# A nanobody for an AsnC family regulator, mutation by mutation

Our target is an AsnC family transcriptional regulator from Variovorax, possibly just one domain of it: MSTDALAFCLDLGRAHASLTLKLDDDLGAFHGLNFADFTLLYMLLRAEQGRMPMVELARTLGLSMSALIRKMVLLEKTGLAERVEGSGNDTRRHAALRSGGRQLVRDAVTTVEAHCKEAVRCVDQRQLADAHELLRAL

Our binder is a 112-residue nanobody, which starts as: EVQLVESGGGLVQAGGSLRLSCVASGITLSRIATAWYRQPPGNERDWVATIIRENPYYADSVKGRFTVSRDNAKNTLYLQMNSLEPEDTATYYCWDYKHDIWGQGTLVTVSS

In silico complex, binder last:
């Protein structure tokens, strides 16, 4: 039982690294901006009003708050995203997508989707759905 | 050594145009993300435009009036500024994402 868990985690790590290497290569237009940057900006694109609390973003991305802040500092300098104060009853600091970042993500989504489809081309829909549910539980 | 040098700033009447240049050395601009920023007097630096390979992105306040472009043979980034307004008065900087470096800036003054 424990051997299966270790093997799974090692395979997950390898699969993620392999996919990331390929996506970073194909996202060459984002030299200095990589798949991790795309993932952050994509989360903001999907968020209500293009913004979400920094603590929720860090959790969703699997980043420490300090790592997220360092990434946001660079993304703010590109003009793609910014940090803003919460409003109303929400006093938390938020990450927000700027119009340039929104445009960049929309430009890149088709390329990323194409590679994701290719990566899972041999996986049937039932297997993909089960795997997706499993990954969401981790 | 990576360096960015801005030029082309000056005094211009409202409604006029200016073209700013940013000459790069030690880096190939066609392969990286670069940006234009501006710092109005007494204010923080504001993002103006970014170019990543062939794709430009603009702040809402400058869309339709400003155009970012690049001359690969001269390794030079340009900012064409049209329909200038007094609110466009600022020191303009170029910035390189990969090395996190700035040029020295070029002053643009738009008089009414």
């Amino acid at each position: 039982m424990s051997t299966d868990a270790l093997a799974f985690c090692l395979d997950l790590g390898r699969a993620h690294a392999s996919l990331t290497l390929k996506l970073d290569d194909d996202l060459g237009a984002f030299h200095g901006l990589n798949f991790a940057d795309f993932t952050l900006l994509y989360m903001l694109l999907r968020a209500e009003q293009g913004r979400m609390p920094m603590v929720e973003l860090a959790r969703t991305l699997g980043l420490s708050m300090s790592a997220l802040i360092r990434k946001m500092v660079l993304l703010e300098k590109t003009g793609l995203a910014e940090r803003v104060e919460g409003s109303g009853n929400d006093t938390r600091r938020h990450a927000a997508l700027r119009s340039g970042g929104r445009q960049l993500v929309r430009d890149a989504v088709t390329t990323v989707e194409a590679h994701c489809k290719e990566a899972v081309r041999c996986v049937d829909q039932r297997q993909l759905a089960d795997a997706h549910e499993l990954l969401r539980a981790l | 050594e990576v360096q960015l040098v801005e030029s082309g700033g000056g005094l211009v009447q409202a409604g006029g145009s200016l073209r700013l240049s940013c000459v790069a050395s030690g880096i190939t601009l066609s392969r990286i993300a670069t940006a234009w920023y501006r710092q109005p007097p007494g204010n923080e630096r504001d993002w103006v435009a970014t170019i990543i390979r062939e794709n430009p992105y603009y702040a809402d306040s400058v869309k339709g009036r400003f155009t970012v472009s690049r001359d690969n043979a001269k390794n030079t980034l340009y900012l064409q500024m049209n329909s200038l307004e007094p609110e466009d008065t600022a020191t303009y900087y170029c910035w390189d994402y990969k090395h996190d470096i700035w040029g020295q800036g070029t002053l643009v003054t738009v008089s009414s």

The site on the target takes in helical residues G28 to H31, D37, L74, E76 to T78, G100 and L104, along with loop residues G32 to N34, G79, L80 and R98. Numbering runs sequentially along each chain, with no antibody scheme. Every structure and every effect on binding you will meet here is a computational prediction, and none is a measurement.

All mutations are in the nanobody. We compare each mutant with the working design, the best one up to that point.

## T34N

We begin in CDR1 with T34N, and predicted affinity is higher. The starting nanobody has no reliable placement on the target, while this mutant settles into one. Yet the new asparagine makes no consistent contact with the target, so any effect is presumably indirect. T34N becomes our working design.

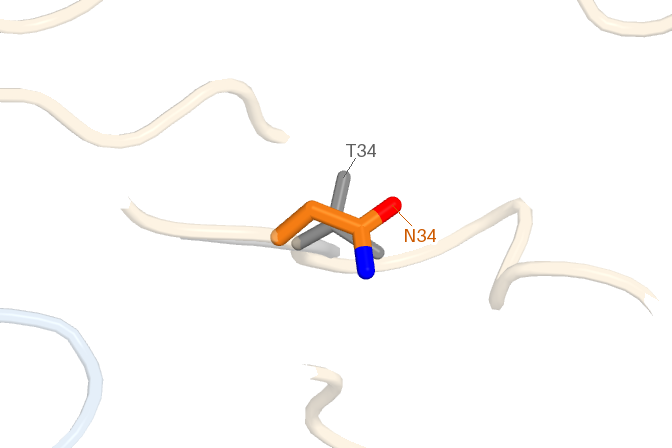
T34N has no target residue near enough to draw; in these close-ups the old side chain is gray, the new one orange and the target blue. Dashes in these pictures mark polar contacts in a single prediction; only those that persist from model to model count as bonds in the text.

## I32M

Also in CDR1, I32M leaves predicted affinity about the same. The isoleucine rests against target G32, whereas the more flexible methionine finds no regular partner. In CDR2, binder I52 also leaves target L80, and binder R53 loses its hydrogen bond to the target's G28 backbone. The contacts don't explain why these losses are tolerated. We keep isoleucine.

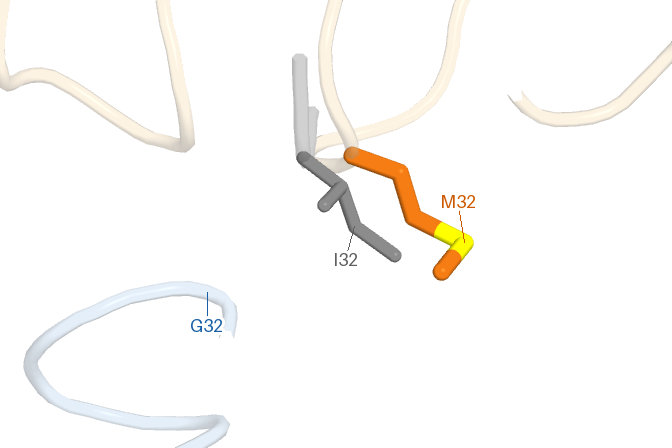
I32M beside target G32.

## I52L, R53E and Y57I

Together, the CDR2 mutations I52L, R53E and Y57I are computed to be unfavorable. In the working design, I52 lies against target G32 and L80, R53 bonds to the target's G28 backbone, and Y57 covers target G100, Q103 and L104. With a charge reversed and two side chains reshaped, the mutant has no dependable pose, and we can't single out a cause.

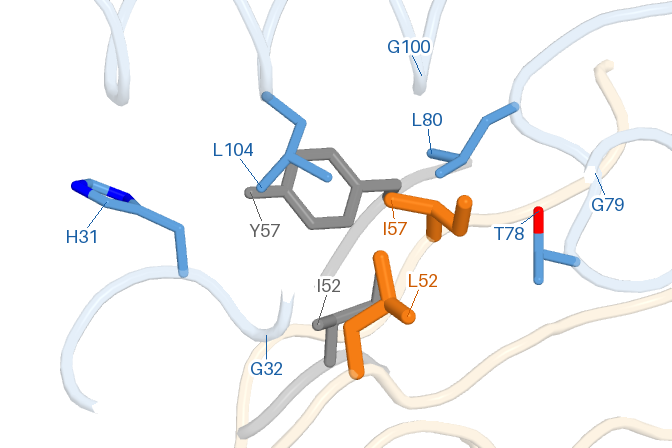
Y57I and I52L near target G32, L80, G100 and L104.

## R53S and N55V

Pair R53S with N55V, and predicted affinity is lower. Both original CDR2 residues hydrogen-bond to the target's backbone, R53 at G28 and N55 at F30. Serine is much shorter than arginine, and valine's side chain cannot hydrogen-bond. Disturbing both links may be why the nanobody's position becomes uncertain.

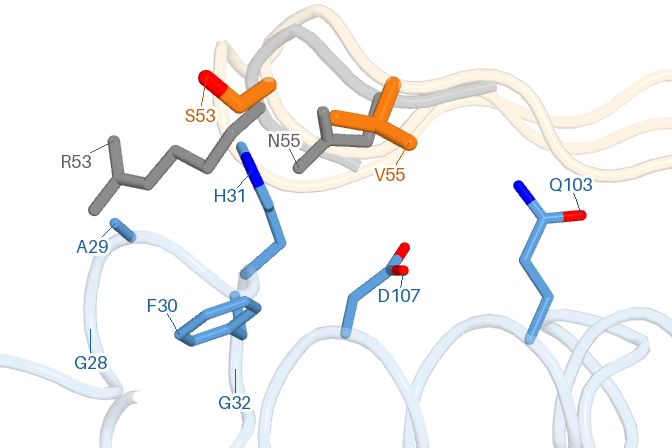
R53S and N55V alongside target G28 to G32.

## I32S, I52R and P56T

The combination of I32S, I52R and P56T is predicted to be very damaging. Both isoleucines sit against target G32, with I52 also reaching target L80, while P56 has no lasting contact. No clear pose survives. Putting polar and charged groups in place of that hydrophobic packing is a plausible cause, though removing the proline could also loosen CDR2.

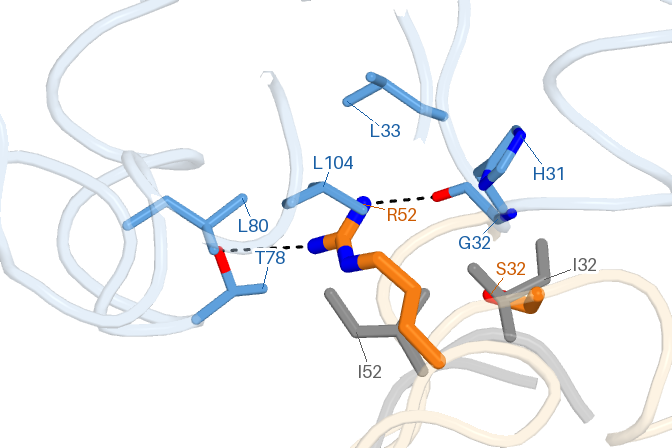
I52R and I32S near target G32, L33 and L80.

## I32M and R53S

Now we combine I32M with R53S, and predicted affinity is much higher. Serine gives up arginine's bond to target G28 and nestles against target H31. Methionine only grazes target G32, L33 and N34. Elsewhere, binder R31 now lies against target A29 and bonds to its backbone, and framework residue W47 shifts from target R98 to T78.

Since I32M alone was neutral, serine seems to make the difference in this setting, perhaps by letting the loops seat differently. It brought no gain when paired with N55V, so its neighbors appear to matter. We carry both mutations forward.

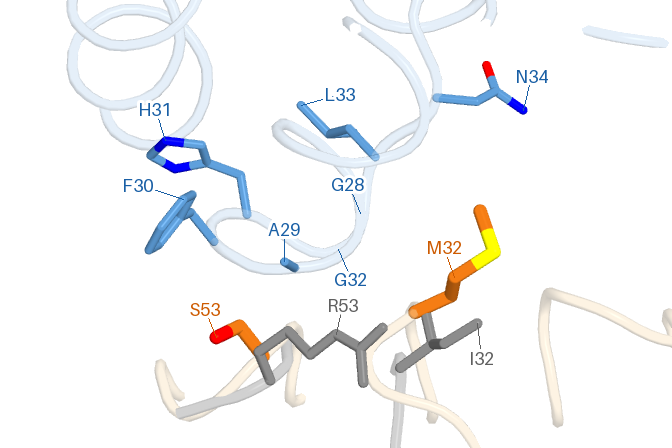
R53S and I32M along target G28 to N34.

## N55V, Y57L and H99Y

Next come N55V and Y57L in CDR2, with H99Y in CDR3, a set predicted to be advantageous. By now N55 has no regular target contact, so valine may have little to disrupt, and it brushes target L104. Leucine takes over tyrosine's packing against target L80 and G100. Neither histidine nor tyrosine at binder position 99 holds a contact.

Meanwhile, binder M32 settles against target G32 and binder I52 reaches target L104, although W47 lets go of target T78. Better hydrophobic packing may explain the gain, but we can't divide the credit. All three mutations join the working design.

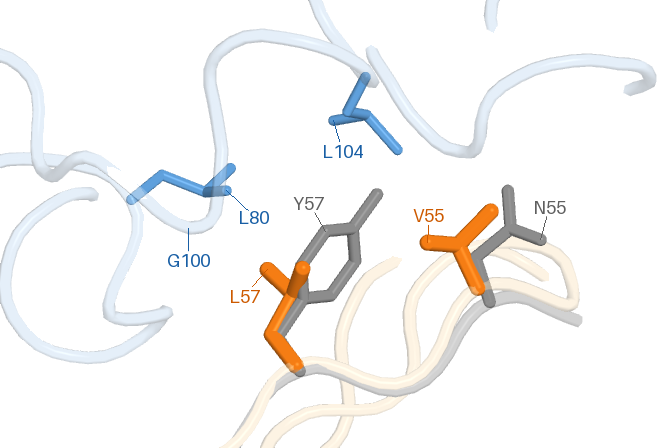
Y57L and N55V near target L80, G100 and L104.

## I52L, S53R and Y97L

With I52L, S53R and Y97L, predicted affinity is far lower. In the working design, I52 meets target G32, L33 and L104, and S53 lies against target H31 while bonding to the F30 backbone. In CDR3, Y97 hydrogen-bonds to target D37 and rests on target L74 and T78. The mutant alters all three anchors and cannot be placed reliably; any of them could be responsible.

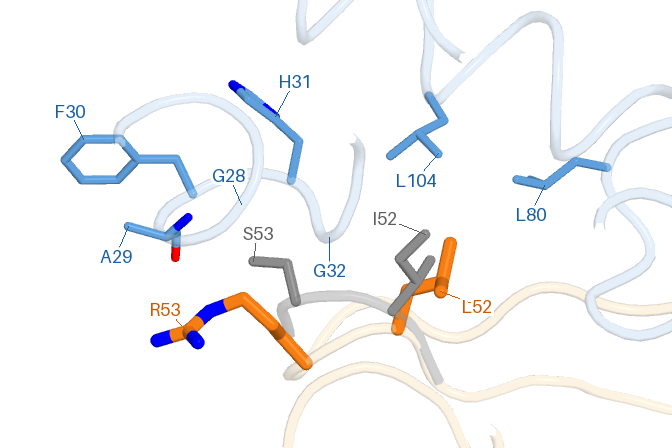
I52L and S53R near target F30 to G32, L80 and L104.

## S53T

S53T adds just a methyl group, and it is computed to be unfavorable. Threonine still touches target H31, but the hydrogen bond to the target's F30 backbone disappears. The branch probably makes it harder to aim the hydroxyl in this close space. Serine stays.

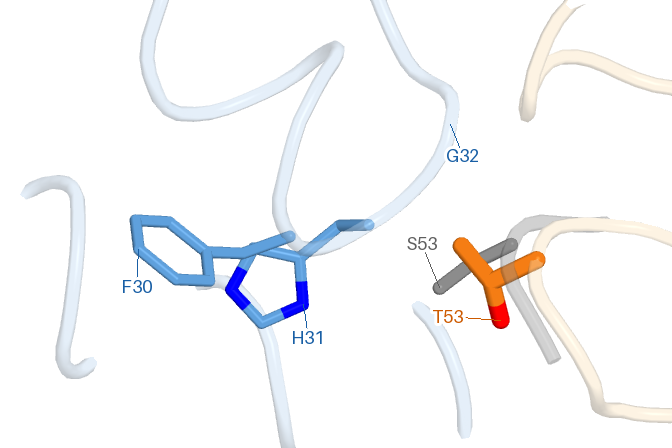
S53T beside target F30, H31 and G32.

## D100I

In CDR3, D100I is predicted to be highly damaging. The aspartate touches target L74 and forms a salt bridge with target K77. Isoleucine keeps the L74 contact but has no charge to offer the lysine, and binder M32 also slips off target L33. This single mutation suggests that the salt bridge is worth much more here than a hydrophobic side chain.

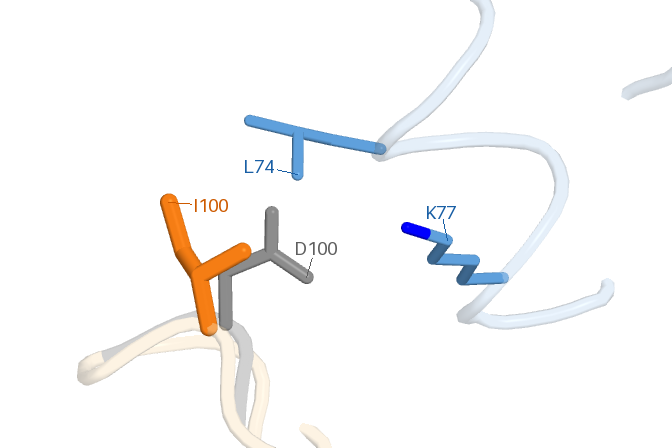
D100I with target L74 and K77.

## Y97F and D100E

Y97F and D100E are both conservative mutations, and together they are computed to be strongly unfavorable. Phenylalanine lacks the hydroxyl that lets Y97 bond to target D37. Glutamate keeps the charge that pairs with target K77, but holds it one carbon farther out. With no convincing pose left, we can infer that the hydroxyl, the acid's reach, or both matter.

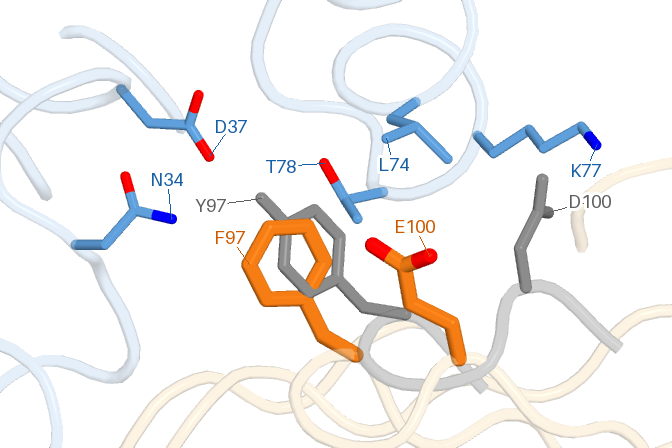
Y97F and D100E near target D37, L74, K77 and T78.

## A35M, L57Q and D100K

Predicted affinity is much lower for A35M, L57Q and D100K. A35, in CDR1, only skims target K77, and methionine needs more room. Glutamine brings a polar group to where L57 meets target L80 and G100. Lysine replaces the salt-bridge partner of target K77 with a like charge. That last change fits what we saw with D100I, but the mutant has no settled pose and all three may contribute.

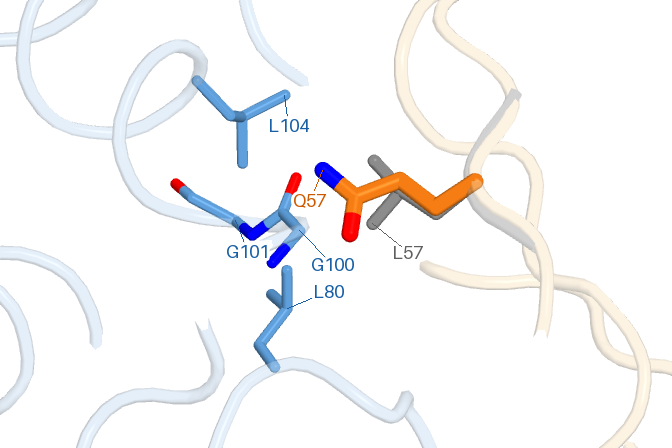
L57Q, laid onto the earlier design's pose, near target L80, G100 and L104.

## L57I

L57I is predicted to be tolerated, with affinity essentially unchanged. Isoleucine holds on to target G100 while losing leucine's contact with target L80. This position seems to allow some variety in hydrophobic shape. With nothing gained, we keep leucine.

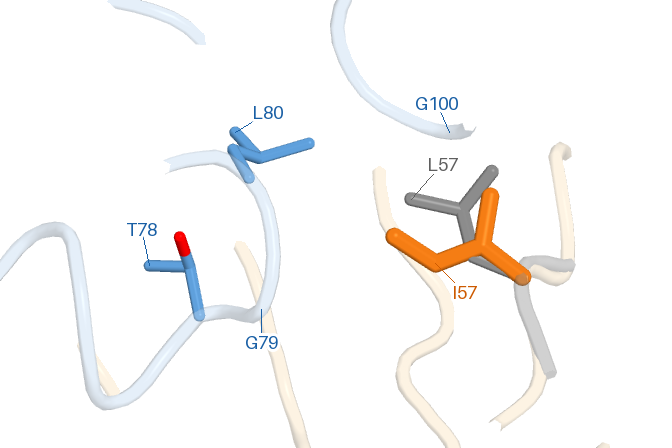
L57I with target L80 and G100.

## T50Q

For T50Q, in CDR2, predicted affinity is far lower. Threonine fits against target T78 and hydrogen-bonds to its backbone. Glutamine can make hydrogen bonds too, but it is longer, and the mutant has no well-defined pose. This spot probably needs its polar group on a short side chain.

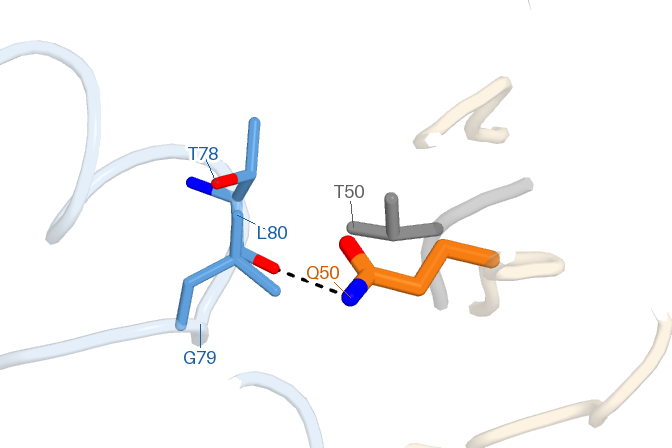
T50Q beside target T78, G79 and L80.

## A35G and S53D

A35G with S53D is computed to be very unfavorable. Glycine removes the methyl that lightly touches target K77 and makes the binder's backbone more flexible. Aspartate puts a charge against target H31 and, unlike serine, normally cannot donate a hydrogen bond to a backbone carbonyl such as that of target F30. Either might explain why the pose becomes unreliable.

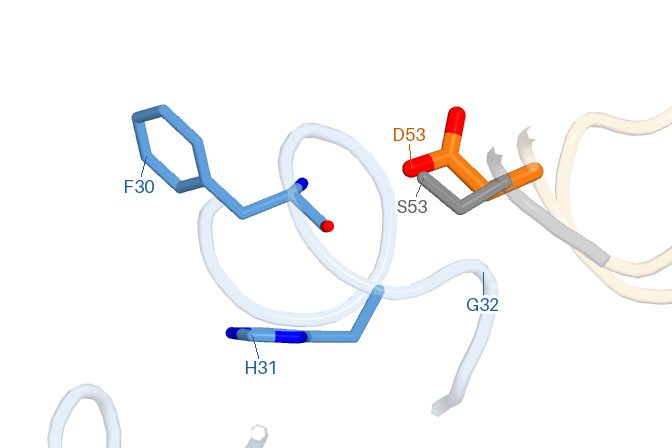
S53D near target F30, H31 and G32.

## S53R and Y97D

Put S53R with Y97D, and predicted affinity is again much lower, with no clear placement. Arginine returns bulk to the place where serine meets target F30 and H31. Aspartate removes the ring that covers target L74 and T78, and brings a negative charge toward target D37. Crowding and repulsion are both plausible, and we can't separate them.

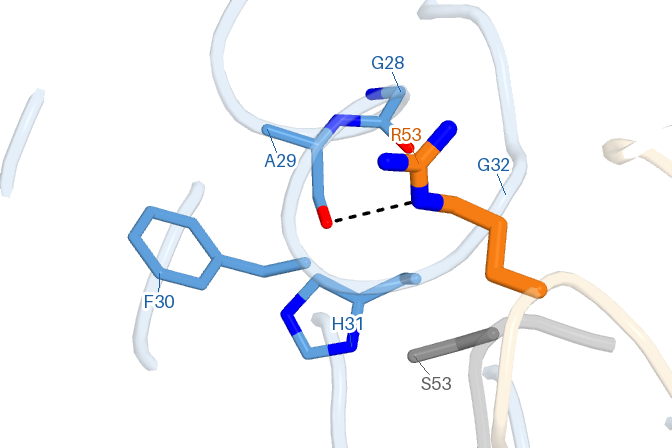
S53R alongside target G28 to G32.

## L57W

L57W is predicted to be damaging. Tryptophan keeps leucine's contacts with target L80 and G100, and binder I52 even gains one with target L80. However, binder S53 loses its bond to the target's F30 backbone, just as in S53T. The large ring may nudge CDR2 out of position, so we stay with leucine.

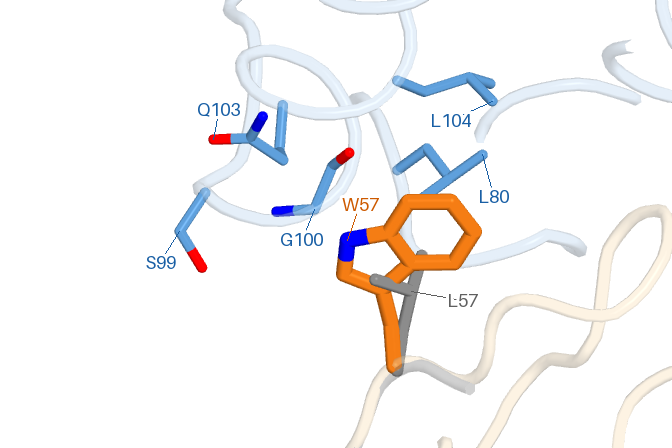
L57W near target L80, G100, Q103 and L104.

## R31D and Y97K

R31D and Y97K together are computed to be strongly unfavorable. R31, in CDR1, lies against target A29 and bonds to its backbone, a role that a short acid is poorly suited to fill. Lysine at binder position 97 could in principle pair with target D37, but it lacks the ring that rests on target L74 and T78. The mutant has no trustworthy pose, and either mutation could be the reason.

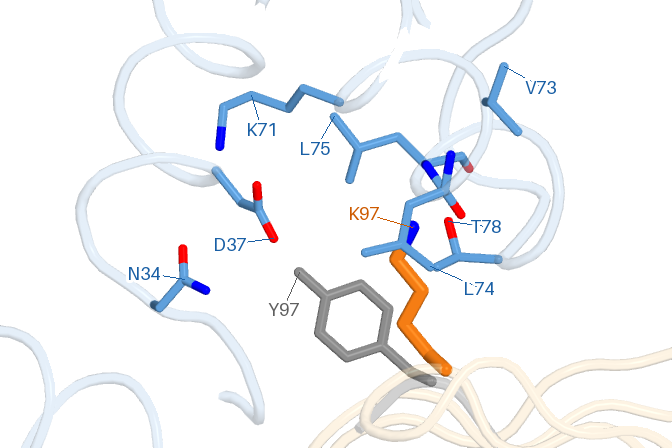
Y97K, laid onto the earlier design's pose, near target D37, L74 and T78.

## What this target wants

The best design overall carries I32M, T34N, R53S, N55V, Y57L and H99Y. Its predicted affinity is far higher than at the start, and its interface is modelled with confidence.

Here is its sequence: EVQLVESGGGLVQAGGSLRLSCVASGITLSRMANAWYRQPPGNERDWVATIISEVPLYADSVKGRFTVSRDNAKNTLYLQMNSLEPEDTATYYCWDYKYDIWGQGTLVTVSS

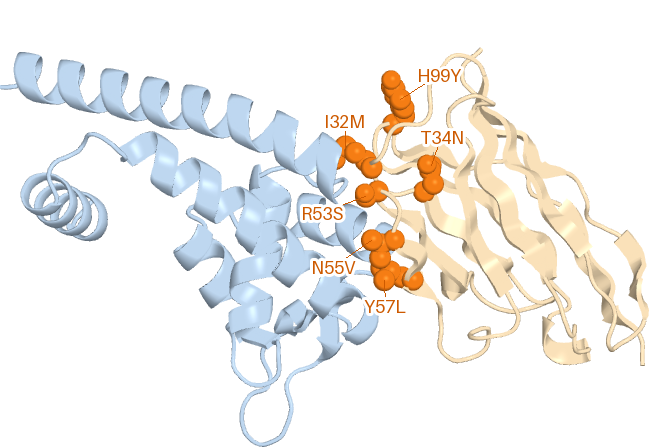
The final complex, with the target pale blue, the binder pale orange and the side chains that differ from the start as orange spheres.

Around target L74 to T78, the predictions favor aspartate at binder position 100 to pair with K77, and threonine at 50 to bond to the backbone of T78. Binder Y97 links this region to target D37, and every mutant that replaces it fares much worse, though always alongside other mutations. Binder A33, Y37, W47, W95 and W102 complete the surface along target E76 to G79 and R98, but none was varied.

Along target A29 to L33, the predictions favor a small, unbranched hydrogen-bonding residue, serine, at binder position 53. Beside it, binder R31 bonds to the backbone, while M32 and I52 supply hydrophobic packing. Near target L80 and G100, a medium-sized hydrophobic side chain, leucine or isoleucine, suits binder position 57.

The clearest things to avoid are losing the acid at binder position 100, lengthening the side chain at 50, branching at 53 and a ring as large as tryptophan at 57. Across this site, the predictions favor side chains that fill the space while leaving the hydrogen bonds and the salt bridge in place.